The target is MraZ, a transcriptional regulator from Acidobacteriaceae. The site is a patch where a charged helix lies beside short strands and loops, and the binder is a 78-residue minibinder with three helices.

Target sequence: MFRGNHPTRVDEKGRLKLPADFKRRIDEQYGSQFFITSKDGKVAEIYPLQEWEKVEQKLAQIPNMNPAKKKFLDRVNYYGQMVEMDAQGRVLLPQILRESAQVTGDVVVFGMQSYLEVANHEAFKQNMELNPMTAEDEQALAEFGL

Starting binder: SSEIRLLRKELAKMTTKEAIRELGEEVREDYIEDMAELAQLLRRARSERDREEVLRIAREVREDHEEMMALVRAALAA

Here is the predicted structure of the unmutated complex.
Amino acid sequence: MFRGNHPTRVDEKGRLKLPADFKRRIDEQYGSQFFITSKDGKVAEIYPLQEWEKVEQKLAQIPNMNPAKKKFLDRVNYYGQMVEMDAQGRVLLPQILRESAQVTGDVVVFGMQSYLEVANHEAFKQNMELNPMTAEDEQALAEFGL
Amino acid sequence: SSEIRLLRKELAKMTTKEAIRELGEEVREDYIEDMAELAQLLRRARSERDREEVLRIAREVREDHEEMMALVRAALAA
Repeated sequence: MFRGNHPTRVDEKGRLKLPADFKRRIDEQYGSQFFITSKDGKVAEIYPLQEWEKVEQKLAQIPNMNPAKKKFLDRVNYYGQMVEMDAQGRVLLPQILRESAQVTGDVVVFGMQSYLEVANHEAFKQNMELNPMTAEDEQALAEFGL
Repeated sequence: SSEIRLLRKELAKMTTKEAIRELGEEVREDYIEDMAELAQLLRRARSERDREEVLRIAREVREDHEEMMALVRAALAA
């Protein structure tokens, strides 16, 4: 599982160097192939290919008539690209995500258990300030022992 | 390591020693950046377990770097 955060940068060519501790885990458990996408165009989500394939298996179990399935597929395919890590441990972030999610310059890379999330650093800090944990959120998590 | 495998593939395609030297410089610069990042994680570690994990990763990164530089040197010698 991926956990923690790494402030870093996306270079002028749109490449992100994967943090060393995440890269070590990727080498141990996965490989060099990723699907980089987004559910809403506000952050980039970097899935090791094997983890994205698990998402696809779950999607295959949803009836095609379900309108939520189409909404999900439209978004993840609109934003998503197959990406291979280069010899220096970098991935090219899709241009559409660099524009939509502003994942350029200063970014933060988060471990989200099975995938990495990349967010614009200033936008992420502002979002956390505007959307604090609420008592409702805490109660919902407490139902699962958190 | 995926990086070592990918480095072998990239070196096998290269036809000039100048391109190989440039790749070697990039590998070294990336190593310096990785070690700086790990040093920051080490300074922020709040438990001995976290410190030990960062040091383990740093050792592995160093070992991989030594192998990568050996590949670059071998490619320059051919």

At the start, binder helix 1 lies against target K23, D27, S32 and A87. Helix 2 runs past target K17, A20, Q88 and R90, and helix 3 faces target D21, R24 and E28. Every structure here is predicted, and every outcome is computed from those models rather than measured. Changes always refer to the binder, and each mutant is built on, and compared with, the best design so far.

## Mutant 1: L7D and L38I

With L7D in helix 1 and L38I in helix 2, the modelled interface deteriorates. Binder L7 only grazes target A87 before the change, while binder L38 rests on target A20. The mutant has no reliable pose, so its contacts cannot be read. A new charge or a branch close to the backbone could each disturb helix packing, but the effects cannot be separated. The starting design stays.

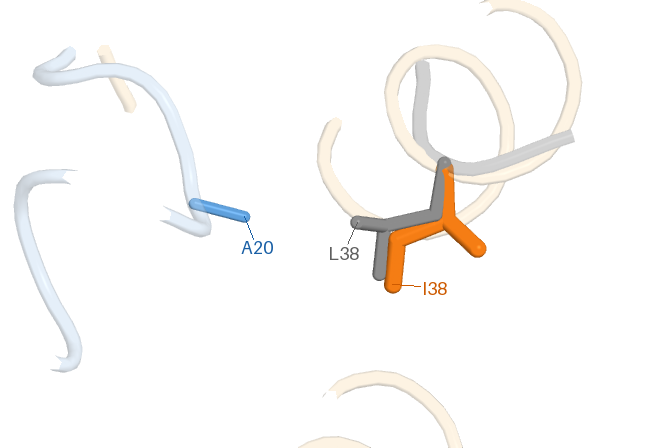
L38I near target A20, with the mutant laid onto the earlier pose, the old side chain gray, the new one orange and target residues blue. Only one of the repeated predictions is pictured each time, with dashes for its possible hydrogen bonds; some don't hold up in repeat predictions, and the text doesn't count them.

## Mutant 2: E3F and V61D

E3F in helix 1 and V61D in helix 3 improve the modelled interface greatly. Binder E3 has a salt bridge to target K23 and a hydrogen bond to the backbone of target G89, but sits close to the like charge of target D27. F3 gives up those polar interactions and packs against target K23, R24, D27 and M85. Charged side chains have nonpolar stems, and these, together with a methionine, can make a good seat for a ring.

Binder D61 forms a salt bridge with target R24, which the valine hardly reaches. Binder R5 also gains a salt bridge to target E84, and binder L6 gains packing on target E84 and M85. Either change, or both, may account for the gain, and both are carried forward.

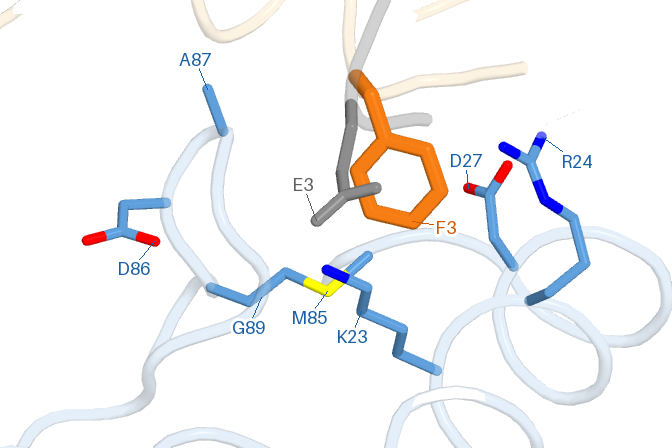
E3F with target K23, R24, D27 and M85.

## Mutant 3: M68Q

M68Q, in helix 3, leaves the modelled interface about level. The methionine brushes target A87, and the glutamine forms a hydrogen bond to that residue's backbone. An exposed hydrogen bond often just replaces one with water, which may be why it adds little. M68 stays.

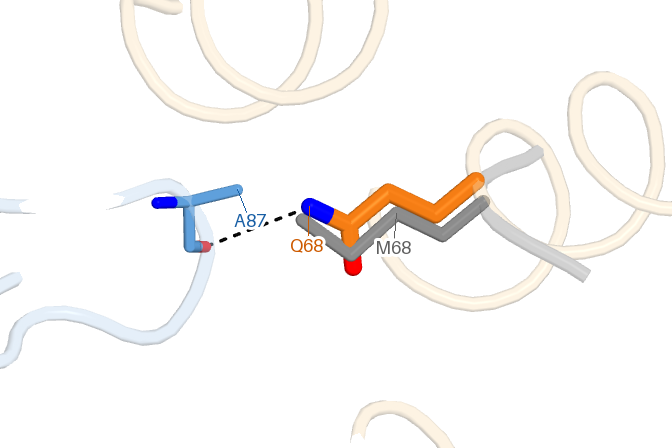
M68Q beside target A87.

## Mutant 4: E33D

The modelled interface holds steady with E33D in helix 2. Binder E33 forms a salt bridge with target K17, which the shorter aspartate scarcely reaches. Binder D30 picks up a bridge to the same lysine, possibly making up the loss. The change is not kept.

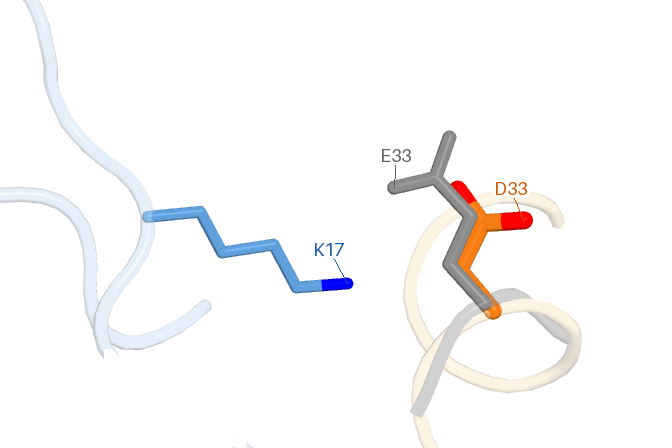
E33D beside target K17.

## Mutant 5: E37I

E37I, also in helix 2, makes the modelled interface deteriorate sharply. Binder E37 packs on target A20 and hydrogen-bonds to its backbone. Isoleucine cannot make that bond and has only glancing contact with target P19 and A20. Binder E26 also loses its hydrogen bond to target Q88, although binder D30 gains a bridge to target K17. The likely lesson is that a nonpolar-looking spot can still need a polar partner for its backbone. E37 stays.

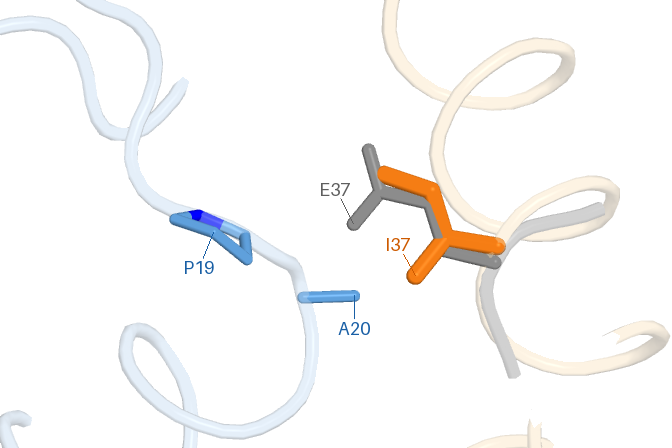
E37I with target P19 and A20.

## Mutant 6: F3R

With F3R in helix 1, the modelled interface deteriorates. The arginine packs on target M85 and A87, but loses the ring's packing on target K23, R24 and D27 and brings a positive charge close to target K23. Several salt bridges rearrange elsewhere. With acids and bases both bordering this spot, a charge of either sign meets a like charge, which probably favors a neutral residue. F3 stays.

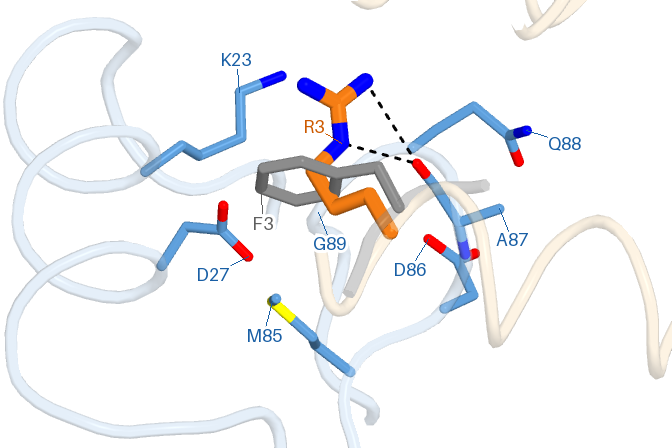
F3R with target K23, D27, M85 and A87.

## Mutant 7: F3Y and L38G

Combining F3Y in helix 1 with L38G in helix 2 causes a large deterioration in the modelled interface. No dependable pose emerges to show what replaces the packing of binder F3, or that of binder L38 on target A20 and D21. Tyrosine adds a hydroxyl that may not fit, while glycine removes a side chain and tends to destabilize helices. Either could be responsible, and neither is kept.

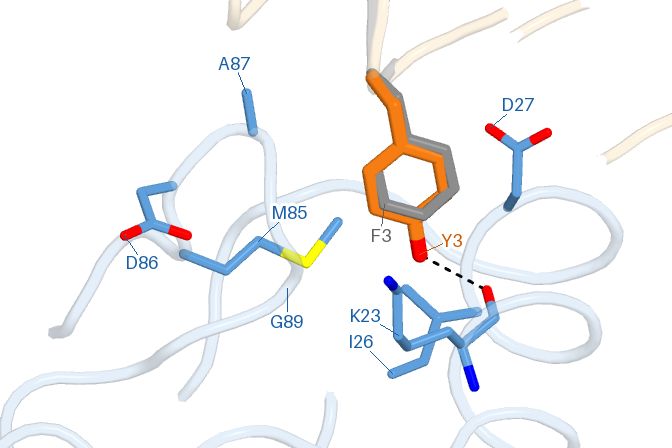
F3Y with target K23, D27 and M85.

## Mutant 8: D30S

D30S, in helix 2, improves the modelled interface. Serine keeps the backbone hydrogen bond to target K17 and the packing on target Q88, but gives up the aspartate's packing on K17 and its salt bridge to target R90. Binder E26 also loses interactions with target R15 and Q88. These losses do not explain the gain, though a small, neutral side chain may simply be easier to accommodate here. S30 joins F3 and D61 in the best design so far.

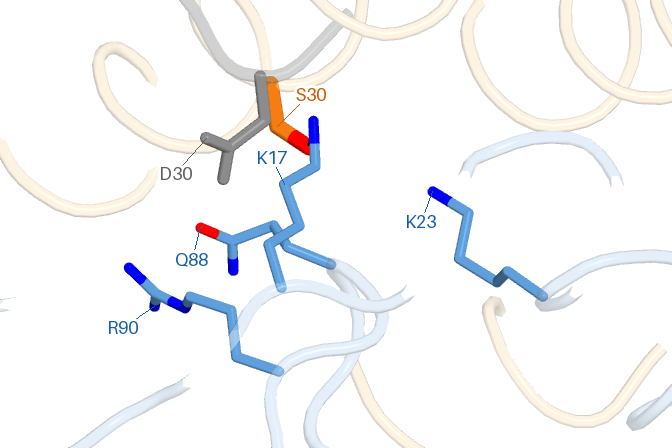
D30S with target K17, Q88 and R90.

## Mutant 9: A19E and V27A

A19E and V27A, both in helix 2, make no real difference to the modelled interface. Binder position 19 has no lasting target contact with either side chain, and position 27 only skims target Q88 before and after. Both appear peripheral, although a few contacts shift around target K17 and A20. Neither change is kept.

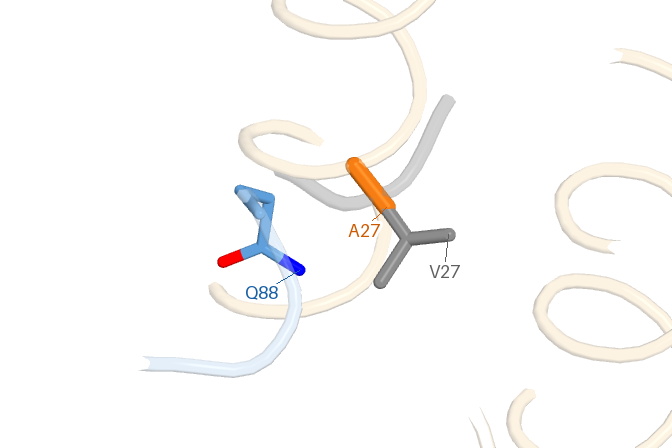
V27A near target Q88.

## Mutant 10: S2I and R49A

After S2I in helix 1 and R49A in helix 3, the modelled interface is much the same. Binder I2 keeps the backbone hydrogen bond to target D27 and swaps serine's side-chain bond for packing on target D27, G31 and S32. Meanwhile binder R5 loses its interactions with target S32 and E84, and binder L6 loses its packing on that glutamate, so gains and losses may cancel. Binder position 49 makes no stable target contact either way. Both changes are set aside.

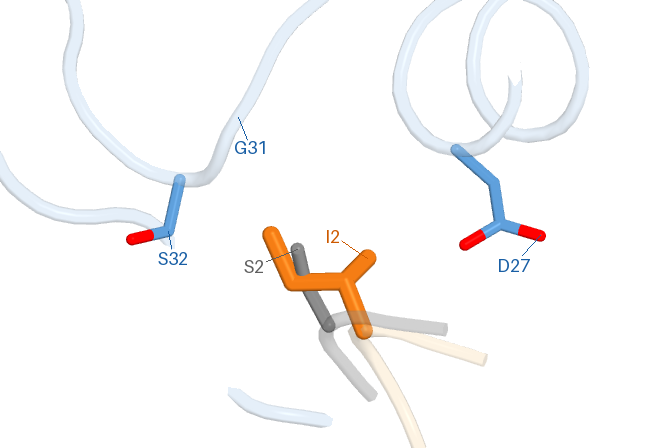
S2I with target D27, G31 and S32.

## Mutant 11: L6V and S30Q

The modelled interface deteriorates markedly with L6V in helix 1 and S30Q in helix 2. Binder L6 spans target E84, M85, D86 and A87, whereas the shorter valine reaches only D86 and A87. Binder Q30 packs on target K17 and Q88 but loses the backbone hydrogen bond to K17, whose salt bridge with binder E33 shifts to binder E37. Lost reach at position 6 and extra bulk at position 30 are both plausible causes. L6 and S30 stay.

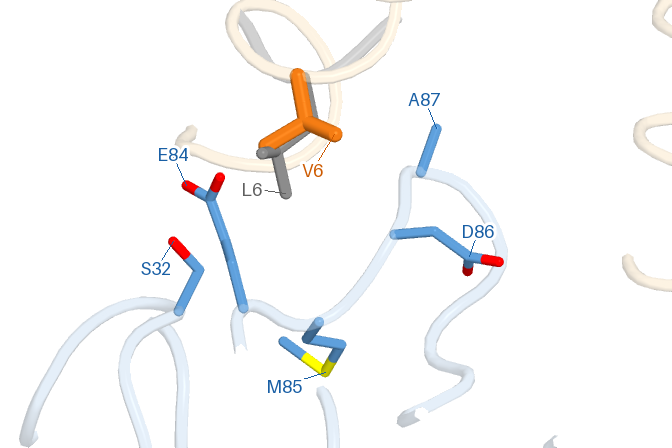
L6V with target E84, M85, D86 and A87.

## Mutant 12: S2I

On its own, S2I leaves the modelled interface essentially unchanged. The isoleucine again packs on target D27, G31 and S32, and binder R5 and L6 lose the same contacts as in mutant 10. That trade therefore follows from S2I, and R49A appears to have little effect. S2 stays.

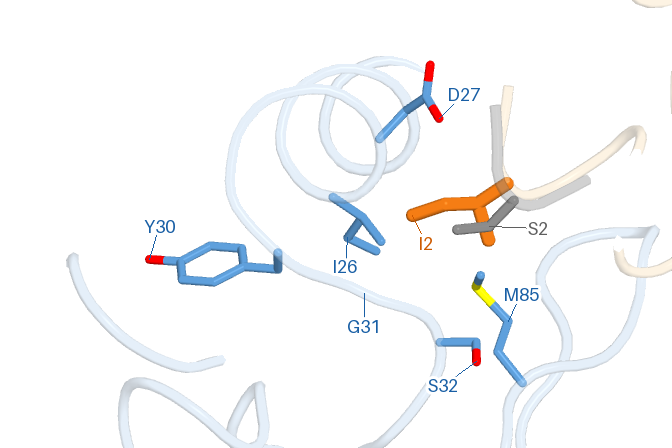
S2I with target D27, G31, S32 and M85.

## Mutant 13: E33Y and E60S

E33Y in helix 2 and E60S in helix 3 produce no clear shift in the modelled interface. Binder Y33 packs on target K17 in place of a salt bridge. Binder S60 still packs on target R24 and removes a like charge near target E28, while binder E37 loses its packing on target A20. The effects may offset each other, or each may be small. Neither change is carried forward.

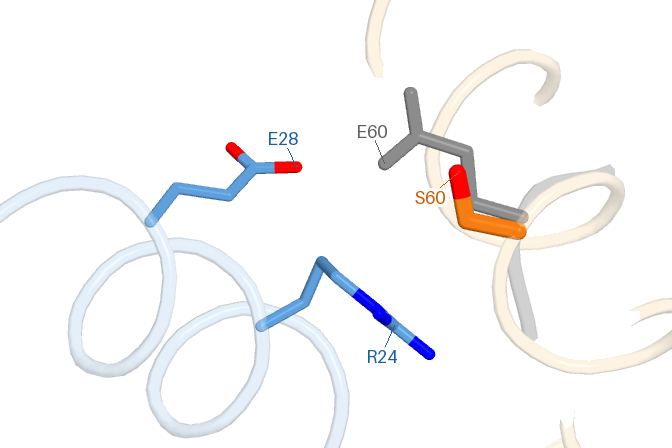
E60S with target R24 and E28.

## Mutant 14: S2L and F3L

Together, S2L and F3L in helix 1 make the modelled interface deteriorate. Binder L2 keeps the backbone bond to target D27 and packs on target D27, G31, S32 and M85, with the same losses at binder R5 and L6 as isoleucine causes. Binder L3 packs only on target A87, leaving the ring's former partners. Since the similar S2I is tolerated, suspicion falls on F3L, though it is not tested alone. Both changes are dropped.

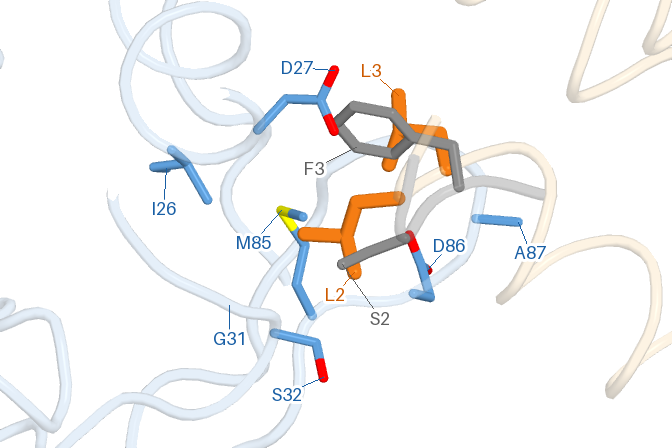
F3L and S2L with target D27, G31, S32, M85 and A87.

## Mutant 15: F3H

The modelled interface deteriorates with F3H in helix 1. Histidine retains packing on target K23, D27 and M85 and adds a hydrogen bond to the backbone of target A87, but no longer packs on target R24. A smaller, more polar ring presumably fills this spot less well, and the new bond does not compensate. F3 stays.

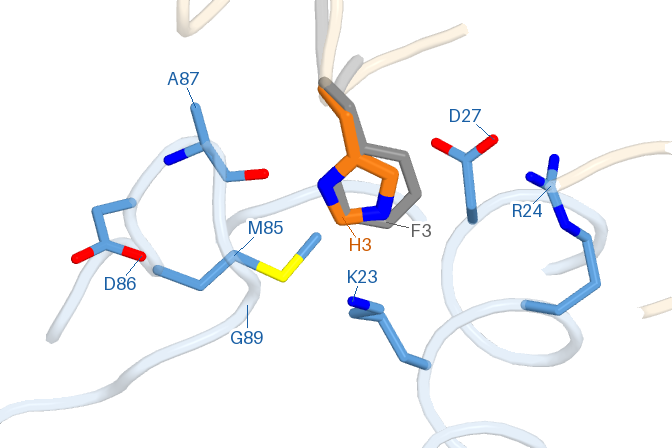
F3H with target K23, R24, D27, M85 and A87.

## Mutant 16: K9R

K9R, in helix 1, leaves the modelled interface about where it is. Lysine and arginine each form a salt bridge with target E84, so either long, positive side chain seems to serve. K9 stays.

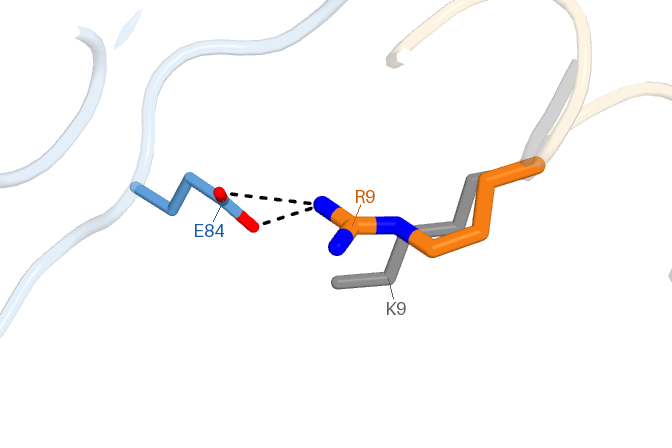
K9R beside target E84.

## The resulting design

The best design overall is mutant 8, carrying E3F, D30S and V61D. Its interface is confidently predicted and greatly improved over the start in the models.

Final binder: SSFIRLLRKELAKMTTKEAIRELGEEVRESYIEDMAELAQLLRRARSERDREEVLRIAREDREDHEEMMALVRAALAA

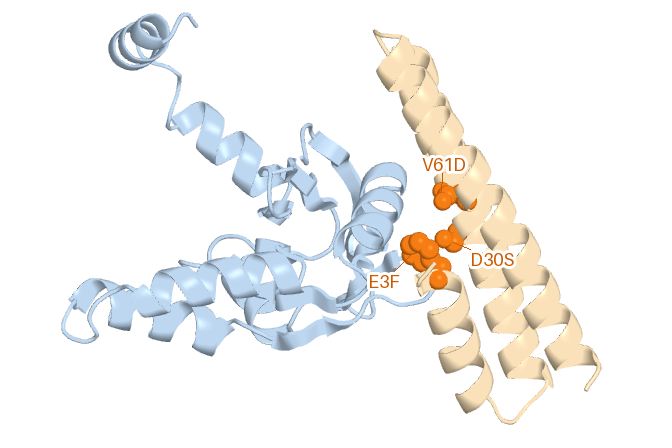
The final complex, with the target pale blue, the binder pale orange and the side chains that differ from the start as orange spheres.

## What this target wants

On binder helix 1, the predictions favor phenylalanine at position 3, seated against target K23, R24, D27 and M85. Arginine and histidine each do worse there. Leucine at binder position 6 covers the target stretch from E84 to A87, while binder R5 and K9 pair with target E84.

On helix 2, they favor a small, neutral serine at binder position 30, with its backbone bonded to target K17, and glutamate at position 37 to reach the backbone of target A20. Isoleucine at 37 is one to avoid. Binder D34 pairs with target K17 and K23, and binder L38 covers target A20 and D21. On helix 3, the favored design offers D61 and D64 to target R24, though neither is tested alone.

Shortening binder L6, enlarging S30, placing an acid at 7, adding a hydroxyl to F3 or replacing L38 all call for caution, with evidence only from paired changes. Binder positions 2, 9, 33 and 68 tolerate the changes tried, and an extra contact at such a position does not by itself improve the modelled interface.